A nanobody against a bacterial carrier domain-containing protein

The starting design was a 122-residue nanobody (VHH) set against a largely helical face of a bacterial carrier domain-containing protein.

Target sequence, possibly one domain of the protein: MLSEKELFEKLEDAIRAVLNTEEGDITKESMFKADLDAESIDYLDISYEIEQRTGVELDFTEALQYITEKKGDDITDISVQDIIDYMMLVLRKKEEEEKQ

Starting nanobody: EVQLVESGGGLVQPGGSLRLSCAASGFTFSDYALAWYRQAPGKGRELVAGIYEDGRTKYADSVKGRFTISRDNAKNTLYLQMNSLRPEDTAVYYCAAVSLDKERPSDYRAYWGQGTLVTVSS

Backbone model:
Amino acid sequence: MLSEKELFEKLEDAIRAVLNTEEGDITKESMFKADLDAESIDYLDISYEIEQRTGVELDFTEALQYITEKKGDDITDISVQDIIDYMMLVLRKKEEEEKQ
Amino acid sequence: EVQLVESGGGLVQPGGSLRLSCAASGFTFSDYALAWYRQAPGKGRELVAGIYEDGRTKYADSVKGRFTISRDNAKNTLYLQMNSLRPEDTAVYYCAAVSLDKERPSDYRAYWGQGTLVTVSS
Repeated sequence: MLSEKELFEKLEDAIRAVLNTEEGDITKESMFKADLDAESIDYLDISYEIEQRTGVELDFTEALQYITEKKGDDITDISVQDIIDYMMLVLRKKEEEEKQ
Repeated sequence: EVQLVESGGGLVQPGGSLRLSCAASGFTFSDYALAWYRQAPGKGRELVAGIYEDGRTKYADSVKGRFTISRDNAKNTLYLQMNSLRPEDTAVYYCAAVSLDKERPSDYRAYWGQGTLVTVSS
């Protein structure tokens, strides 16, 4: 199973591929809208890039529903850590299914 | 009921042109960003072009200068003009509509069409 550190490195690569490779720190605290300037189409593009790098299908509709259930319906932005938390959940579920 | 219906695909020779259309219904078209994605045989899907609610556009490097995305909000239709087509442009092309409420991420919506095949071959 991918570690959280490995997942962050792959997510950083995916974000840079979609939102350009310009310099600047991407951290777990980076906010997709406020810090990274991500917009609607960018989320779809990032999900494709993440799937290519991780082999894990990321459905942003499900991810955002999970995040809003945890943090509240009135949030206006999400962080890189929010996506990591969701993807770790997906990976744990896959490991549980493999133990059948 | 939300529908996105692509049309305009077909067989074309290298150097040729095609215009794809995506007819949309069941949602407020002007509130959505729109995109064309493609999936070549044996490959994953990739973004071809996107057009935001305000008319800004983005293109994959591989199609820049050859393809033009546009939208007609009065007709609820998205277009992709494809010029100077190459064999590597062969793929199923998908229309996508995406809405992200600027205030609430939980109102993220993504809809897909069923695709139209473009084959570029001599």

The structures and binding effects described here were predicted by computation, and none was measured. Residues are numbered sequentially along each chain, without an antibody numbering scheme.

The binder's A33 and Y52 lay against target I41, while its Y37, V98 and W112 gathered around target L44. From CDR2, R56 formed a salt bridge with target E39, and K58 with target D42 and D45. In CDR3, Y108 rested among target Y43, F60, T61 and L64, and P105 met the target loop from I75 to I78. Each candidate was made from, and compared with, the best design so far, called the reference.

K102Q, in CDR3, left predicted binding to the target essentially unchanged. Lysine and glutamine both hydrogen-bonded to target K33 through the binder's backbone, a contact that need not depend on the side chain. The substitution was not kept.

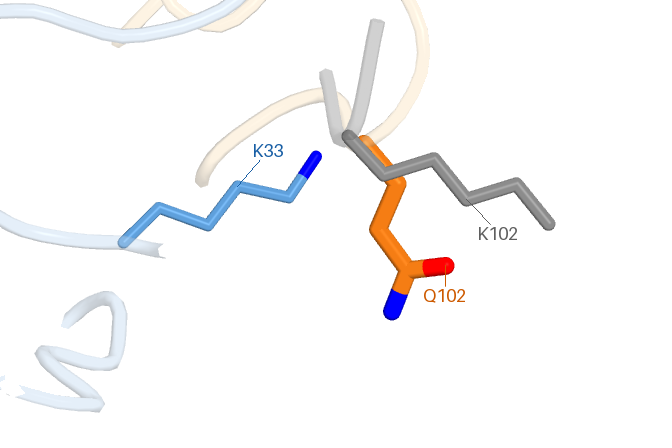
K102Q beside target K33, with the old side chain in gray, the new one in orange and the target in blue. These views use one predicted model apiece and draw its polar contacts as dashes; the text counts only contacts that most of the models share.

Carrying S106H in CDR3, the binder was predicted to bind like the reference. Serine lay against target T68, and the larger histidine ring did the same without finding another steady partner. Serine stayed.

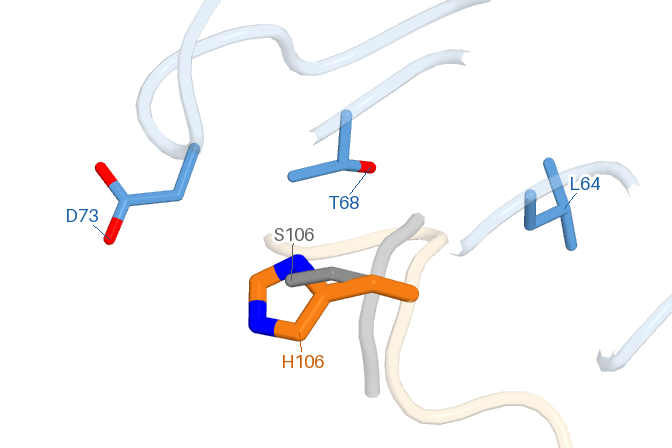
S106H with target L64, T68 and D73.

For P105N, also in CDR3, the computed result was that binding held steady. Asparagine gave up proline's contacts with target I75, T76 and I78, kept D77, reached L64 and hydrogen-bonded to K33. Binder L100 and D101 also engaged target K33. The gains and losses appeared to balance, and the reference stood.

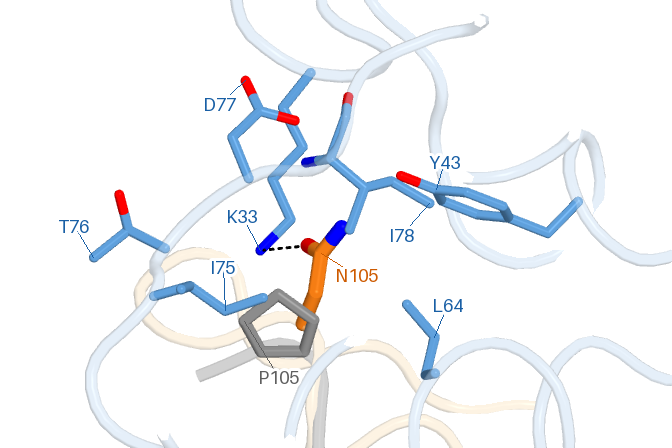
P105N with target K33, Y43, L64 and I75 to I78.

L34T, in CDR1, made no appreciable difference to modelled binding. Leucine and threonine alike only grazed target I41, so there was probably little at stake for the interface. Binder P105 lost its contact with target D77, and the candidate was set aside.

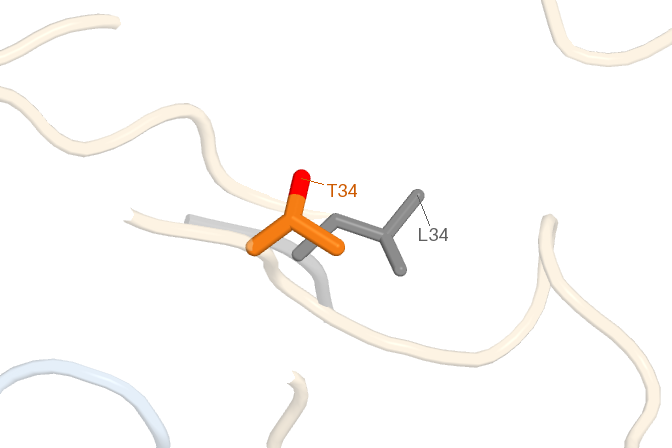
L34T, with no target residue close enough to be drawn.

With P105I, the binder was predicted to bind better than the reference. Isoleucine kept proline's contacts with target I75 and T76 and exchanged D77 and I78 for the helical residues L64 and T68. A branched aliphatic side chain plausibly suited the nonpolar surface between helix and loop. Elsewhere, binder S106 reached target Q65, binder W112 met target Y48, and binder Y108 hydrogen-bonded to the backbone of target S40, although the binder's E46, Y52 and K58 lost contacts with target Y48, D42 and D45, respectively. This candidate became the reference.

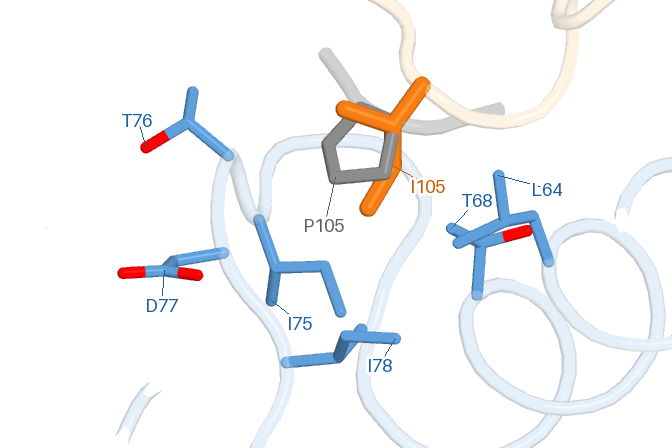
P105I with target L64, T68 and I75 to I78.

The prediction for R104M, in CDR3, was that binding stayed level. Arginine formed a salt bridge with target D73, whereas methionine found no lasting partner, and a hydrogen bond from binder S106 to that aspartate also disappeared. These polar contacts seemed to contribute little overall, as is common where water competes for them. Arginine was retained.

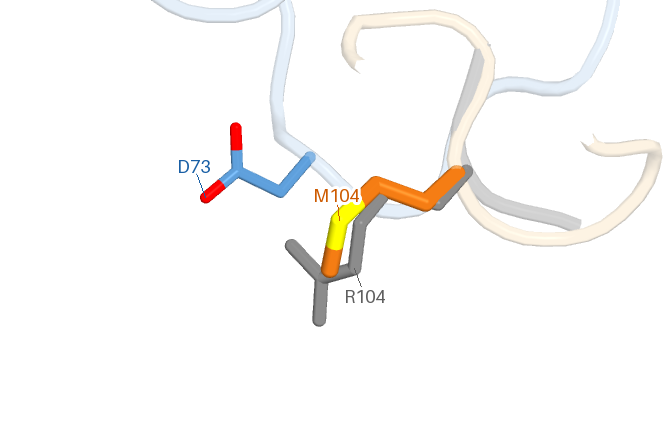
R104M with target D73.

R56H, in CDR2, left expected binding about where it was. The shorter, mostly neutral histidine only brushed target E39, with which arginine had formed a salt bridge. This ion pair, too, appeared dispensable, but the substitution offered no advantage and was dropped.

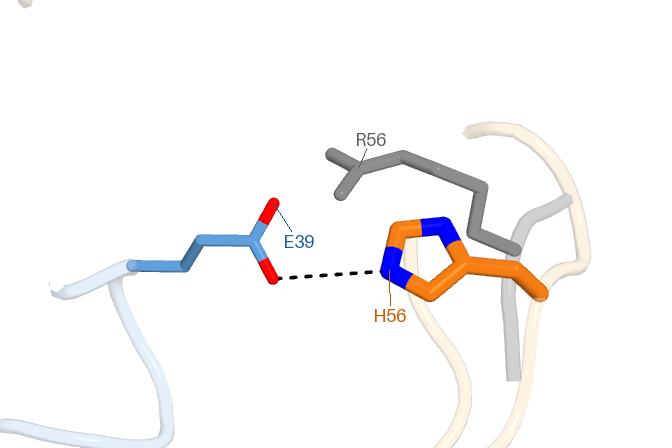
R56H with target E39.

Carrying G50D in CDR2, the binder surpassed the reference in predicted binding. Glycine had scarcely reached target I41, and aspartate placed a negative charge near target D45, which would ordinarily be unfavorable. Meanwhile, binder Y37 shifted its hydrogen bond from the backbone of target D45 to the side chain, and binder Y52 regained its bond to target D42. Binder E53 approached the like-charged target E39, and binder L100 left target S40 and Y43. The rearranged hydrogen bonds may have helped, but the contacts did not clearly explain the gain. The reference now carried G50D+P105I.

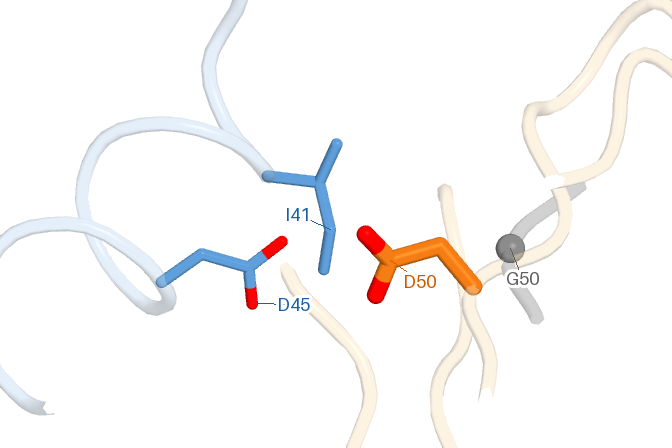
G50D with target I41 and D45.

For I105L, the outcome was no real change in computed binding. In this reference, isoleucine touched target T68, I75 and T76. Leucine kept these and added target L64 and D77. Either aliphatic isomer apparently served to span helix and loop, and isoleucine remained.

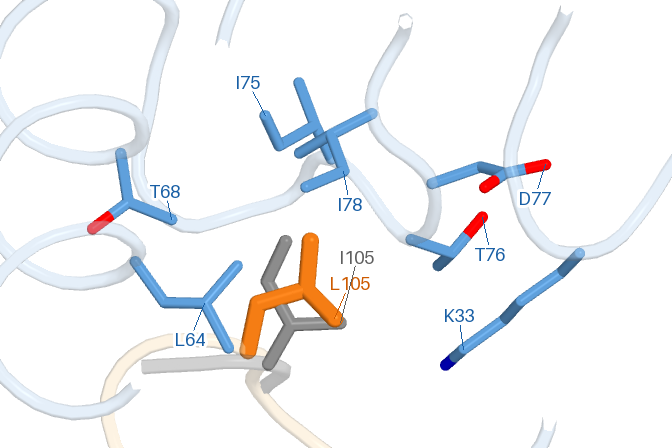
I105L with target K33, L64, T68 and I75 to I78.

Y108W, in CDR3, weakened predicted binding to the target. Tyrosine fitted against target S40, Y43, F60, T61 and L64, and its backbone hydrogen-bonded to T61. Tryptophan retained only Y43 and L64. Other CDR3 residues gained contacts, but binder Y37 left target L44, and binder K58 and D101 lost salt bridges to target D45 and K33. The bulkier indole probably could not settle where the phenol ring had, and the candidate was rejected.

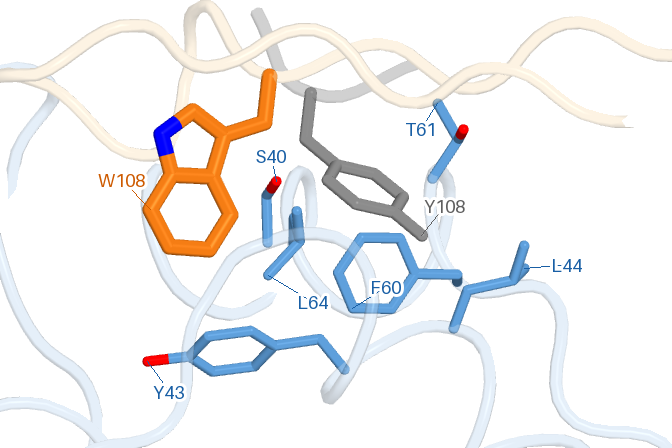
Y108W with target S40, Y43, L44, F60, T61 and L64.

With A33S in CDR1, the binder was expected to bind much as the reference did. Serine preserved alanine's contact with target I41 and added a hydrogen bond to target S40. Further contacts formed around target I41 and D42, while binder Y37 parted from target L44 and the salt bridges to target D45 and K33 were lost. The exchange seemed even, and alanine stayed.

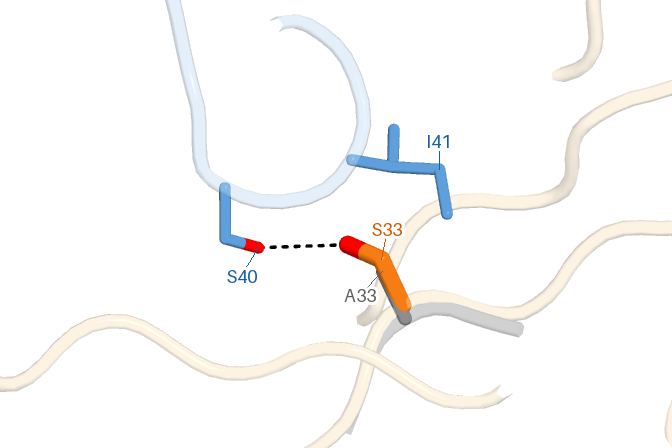
A33S with target S40 and I41.

The result for Y52P, in CDR2, was that predicted binding deteriorated sharply. Tyrosine lay against target E39 and I41 and hydrogen-bonded to D42, whereas proline made only glancing contact with E39. Contacts shifted elsewhere too, including the loss of salt bridges to target K33 and D73. Proline offered neither an aromatic face nor a hydroxyl, and its constrained backbone may also have disturbed the loop. Tyrosine was kept.

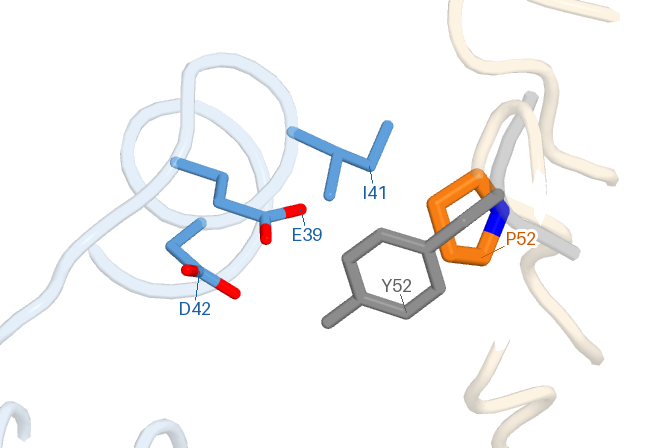
Y52P with target E39, I41 and D42.

Y108R greatly weakened modelled binding. Arginine merely skimmed target S40, Y43 and L64 and lost tyrosine's contacts with F60 and T61. Binder Y37 and R109 also came away from target L44 and T61, respectively, and new contacts at binder D50 and I105 did not compensate. A flexible, charged side chain was presumably a poor replacement for a ring in this largely nonpolar site. The reference stood.

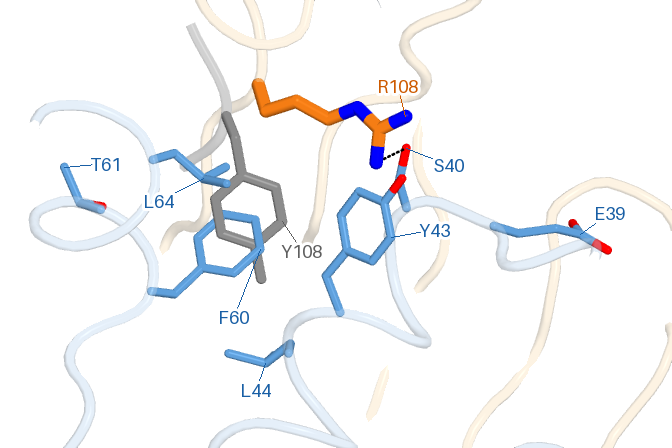
Y108R with target E39, S40, Y43, L44, F60, T61 and L64.

Carrying A110V in CDR3, the binder was computed to bind better than the reference. Alanine had hardly reached target L44 and T61. Valine sat against L44, and binder D50 came into contact with target I41. The added methyl groups likely filled space beside the leucine, burying more nonpolar surface. The substitution joined G50D+P105I in the reference.

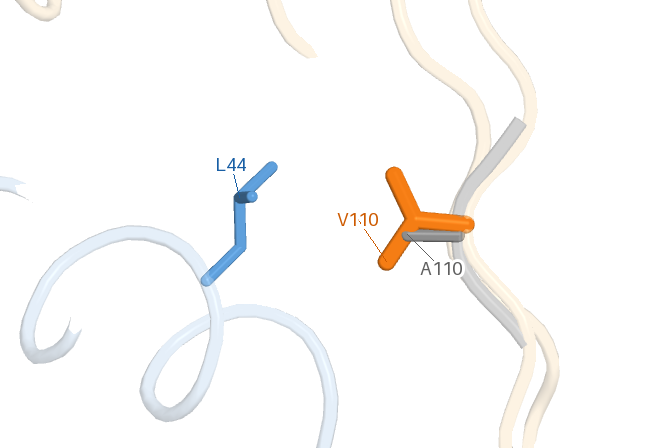
A110V with target L44.

For D101S, in CDR3, predicted binding held steady. Neither the aspartate in this reference nor the serine kept a persistent contact with the target. Binder Y108 lost its contact with target S40 at no evident cost, and the substitution was not adopted.

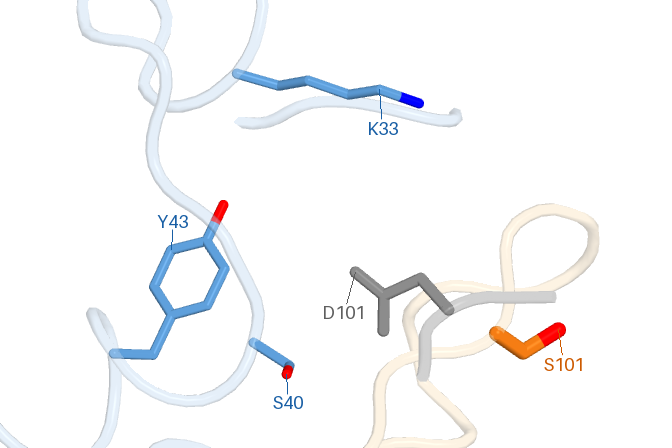
D101S with target K33, S40 and Y43.

D101Q left computed binding about the same. The longer glutamine reached target S40 with a hydrogen bond that aspartate had not made, but this may only have replaced a bond to water. Aspartate remained.

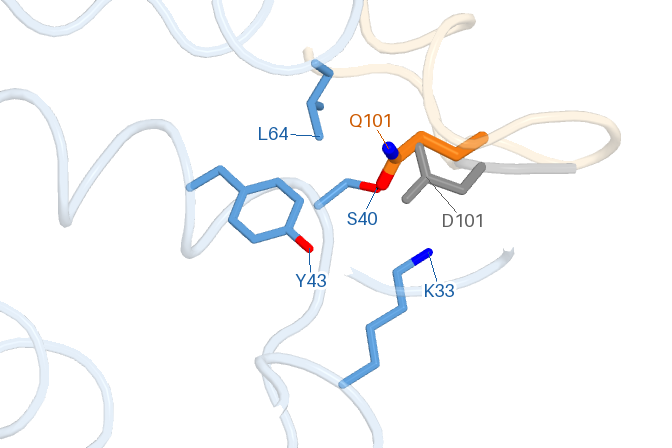
D101Q with target K33, S40, Y43 and L64.

The best design overall carried G50D+P105I+A110V. It was predicted to bind far better than the starting nanobody, and its interface was modelled with confidence.

Final nanobody: EVQLVESGGGLVQPGGSLRLSCAASGFTFSDYALAWYRQAPGKGRELVADIYEDGRTKYADSVKGRFTISRDNAKNTLYLQMNSLRPEDTAVYYCAAVSLDKERISDYRVYWGQGTLVTVSS

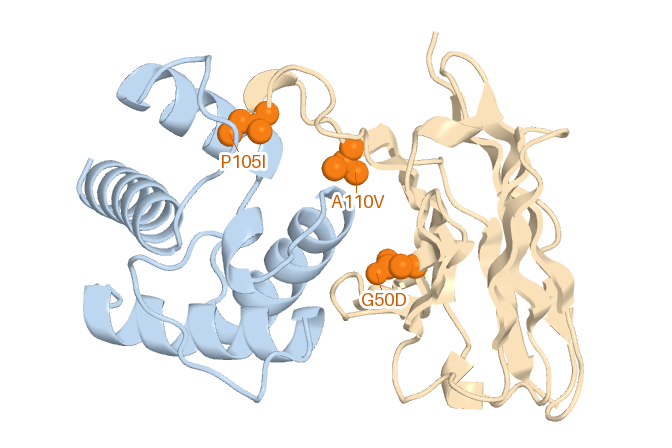
The whole final complex, with the target in pale blue, the binder in pale orange and the side chains of G50D+P105I+A110V as orange spheres.

Taken together, the predictions favored a binder that covered the target's nonpolar surfaces with side chains of fitting size. Tyrosine was preferred at binder position 108, against target Y43, F60, T61 and L64, and at position 52, where it could both cover target I41 and hydrogen-bond to D42. Position 105 did best with isoleucine or leucine between the target's helix and loop, and position 110 with valine against target L44. The binder's Y37, V98 and W112 also surrounded that leucine, although they were never varied. Aspartate was favored over glycine at binder position 50, for reasons too uncertain to justify adding acids generally near this acidic surface.

The predictions were largely indifferent to removing the salt bridge at binder position 56 or 104, or to adding a hydrogen bond at position 33 or 101. What they argued against was disturbing the tyrosine sites, whether with a bulkier ring at position 108 or, more severely, with arginine there or proline at position 52.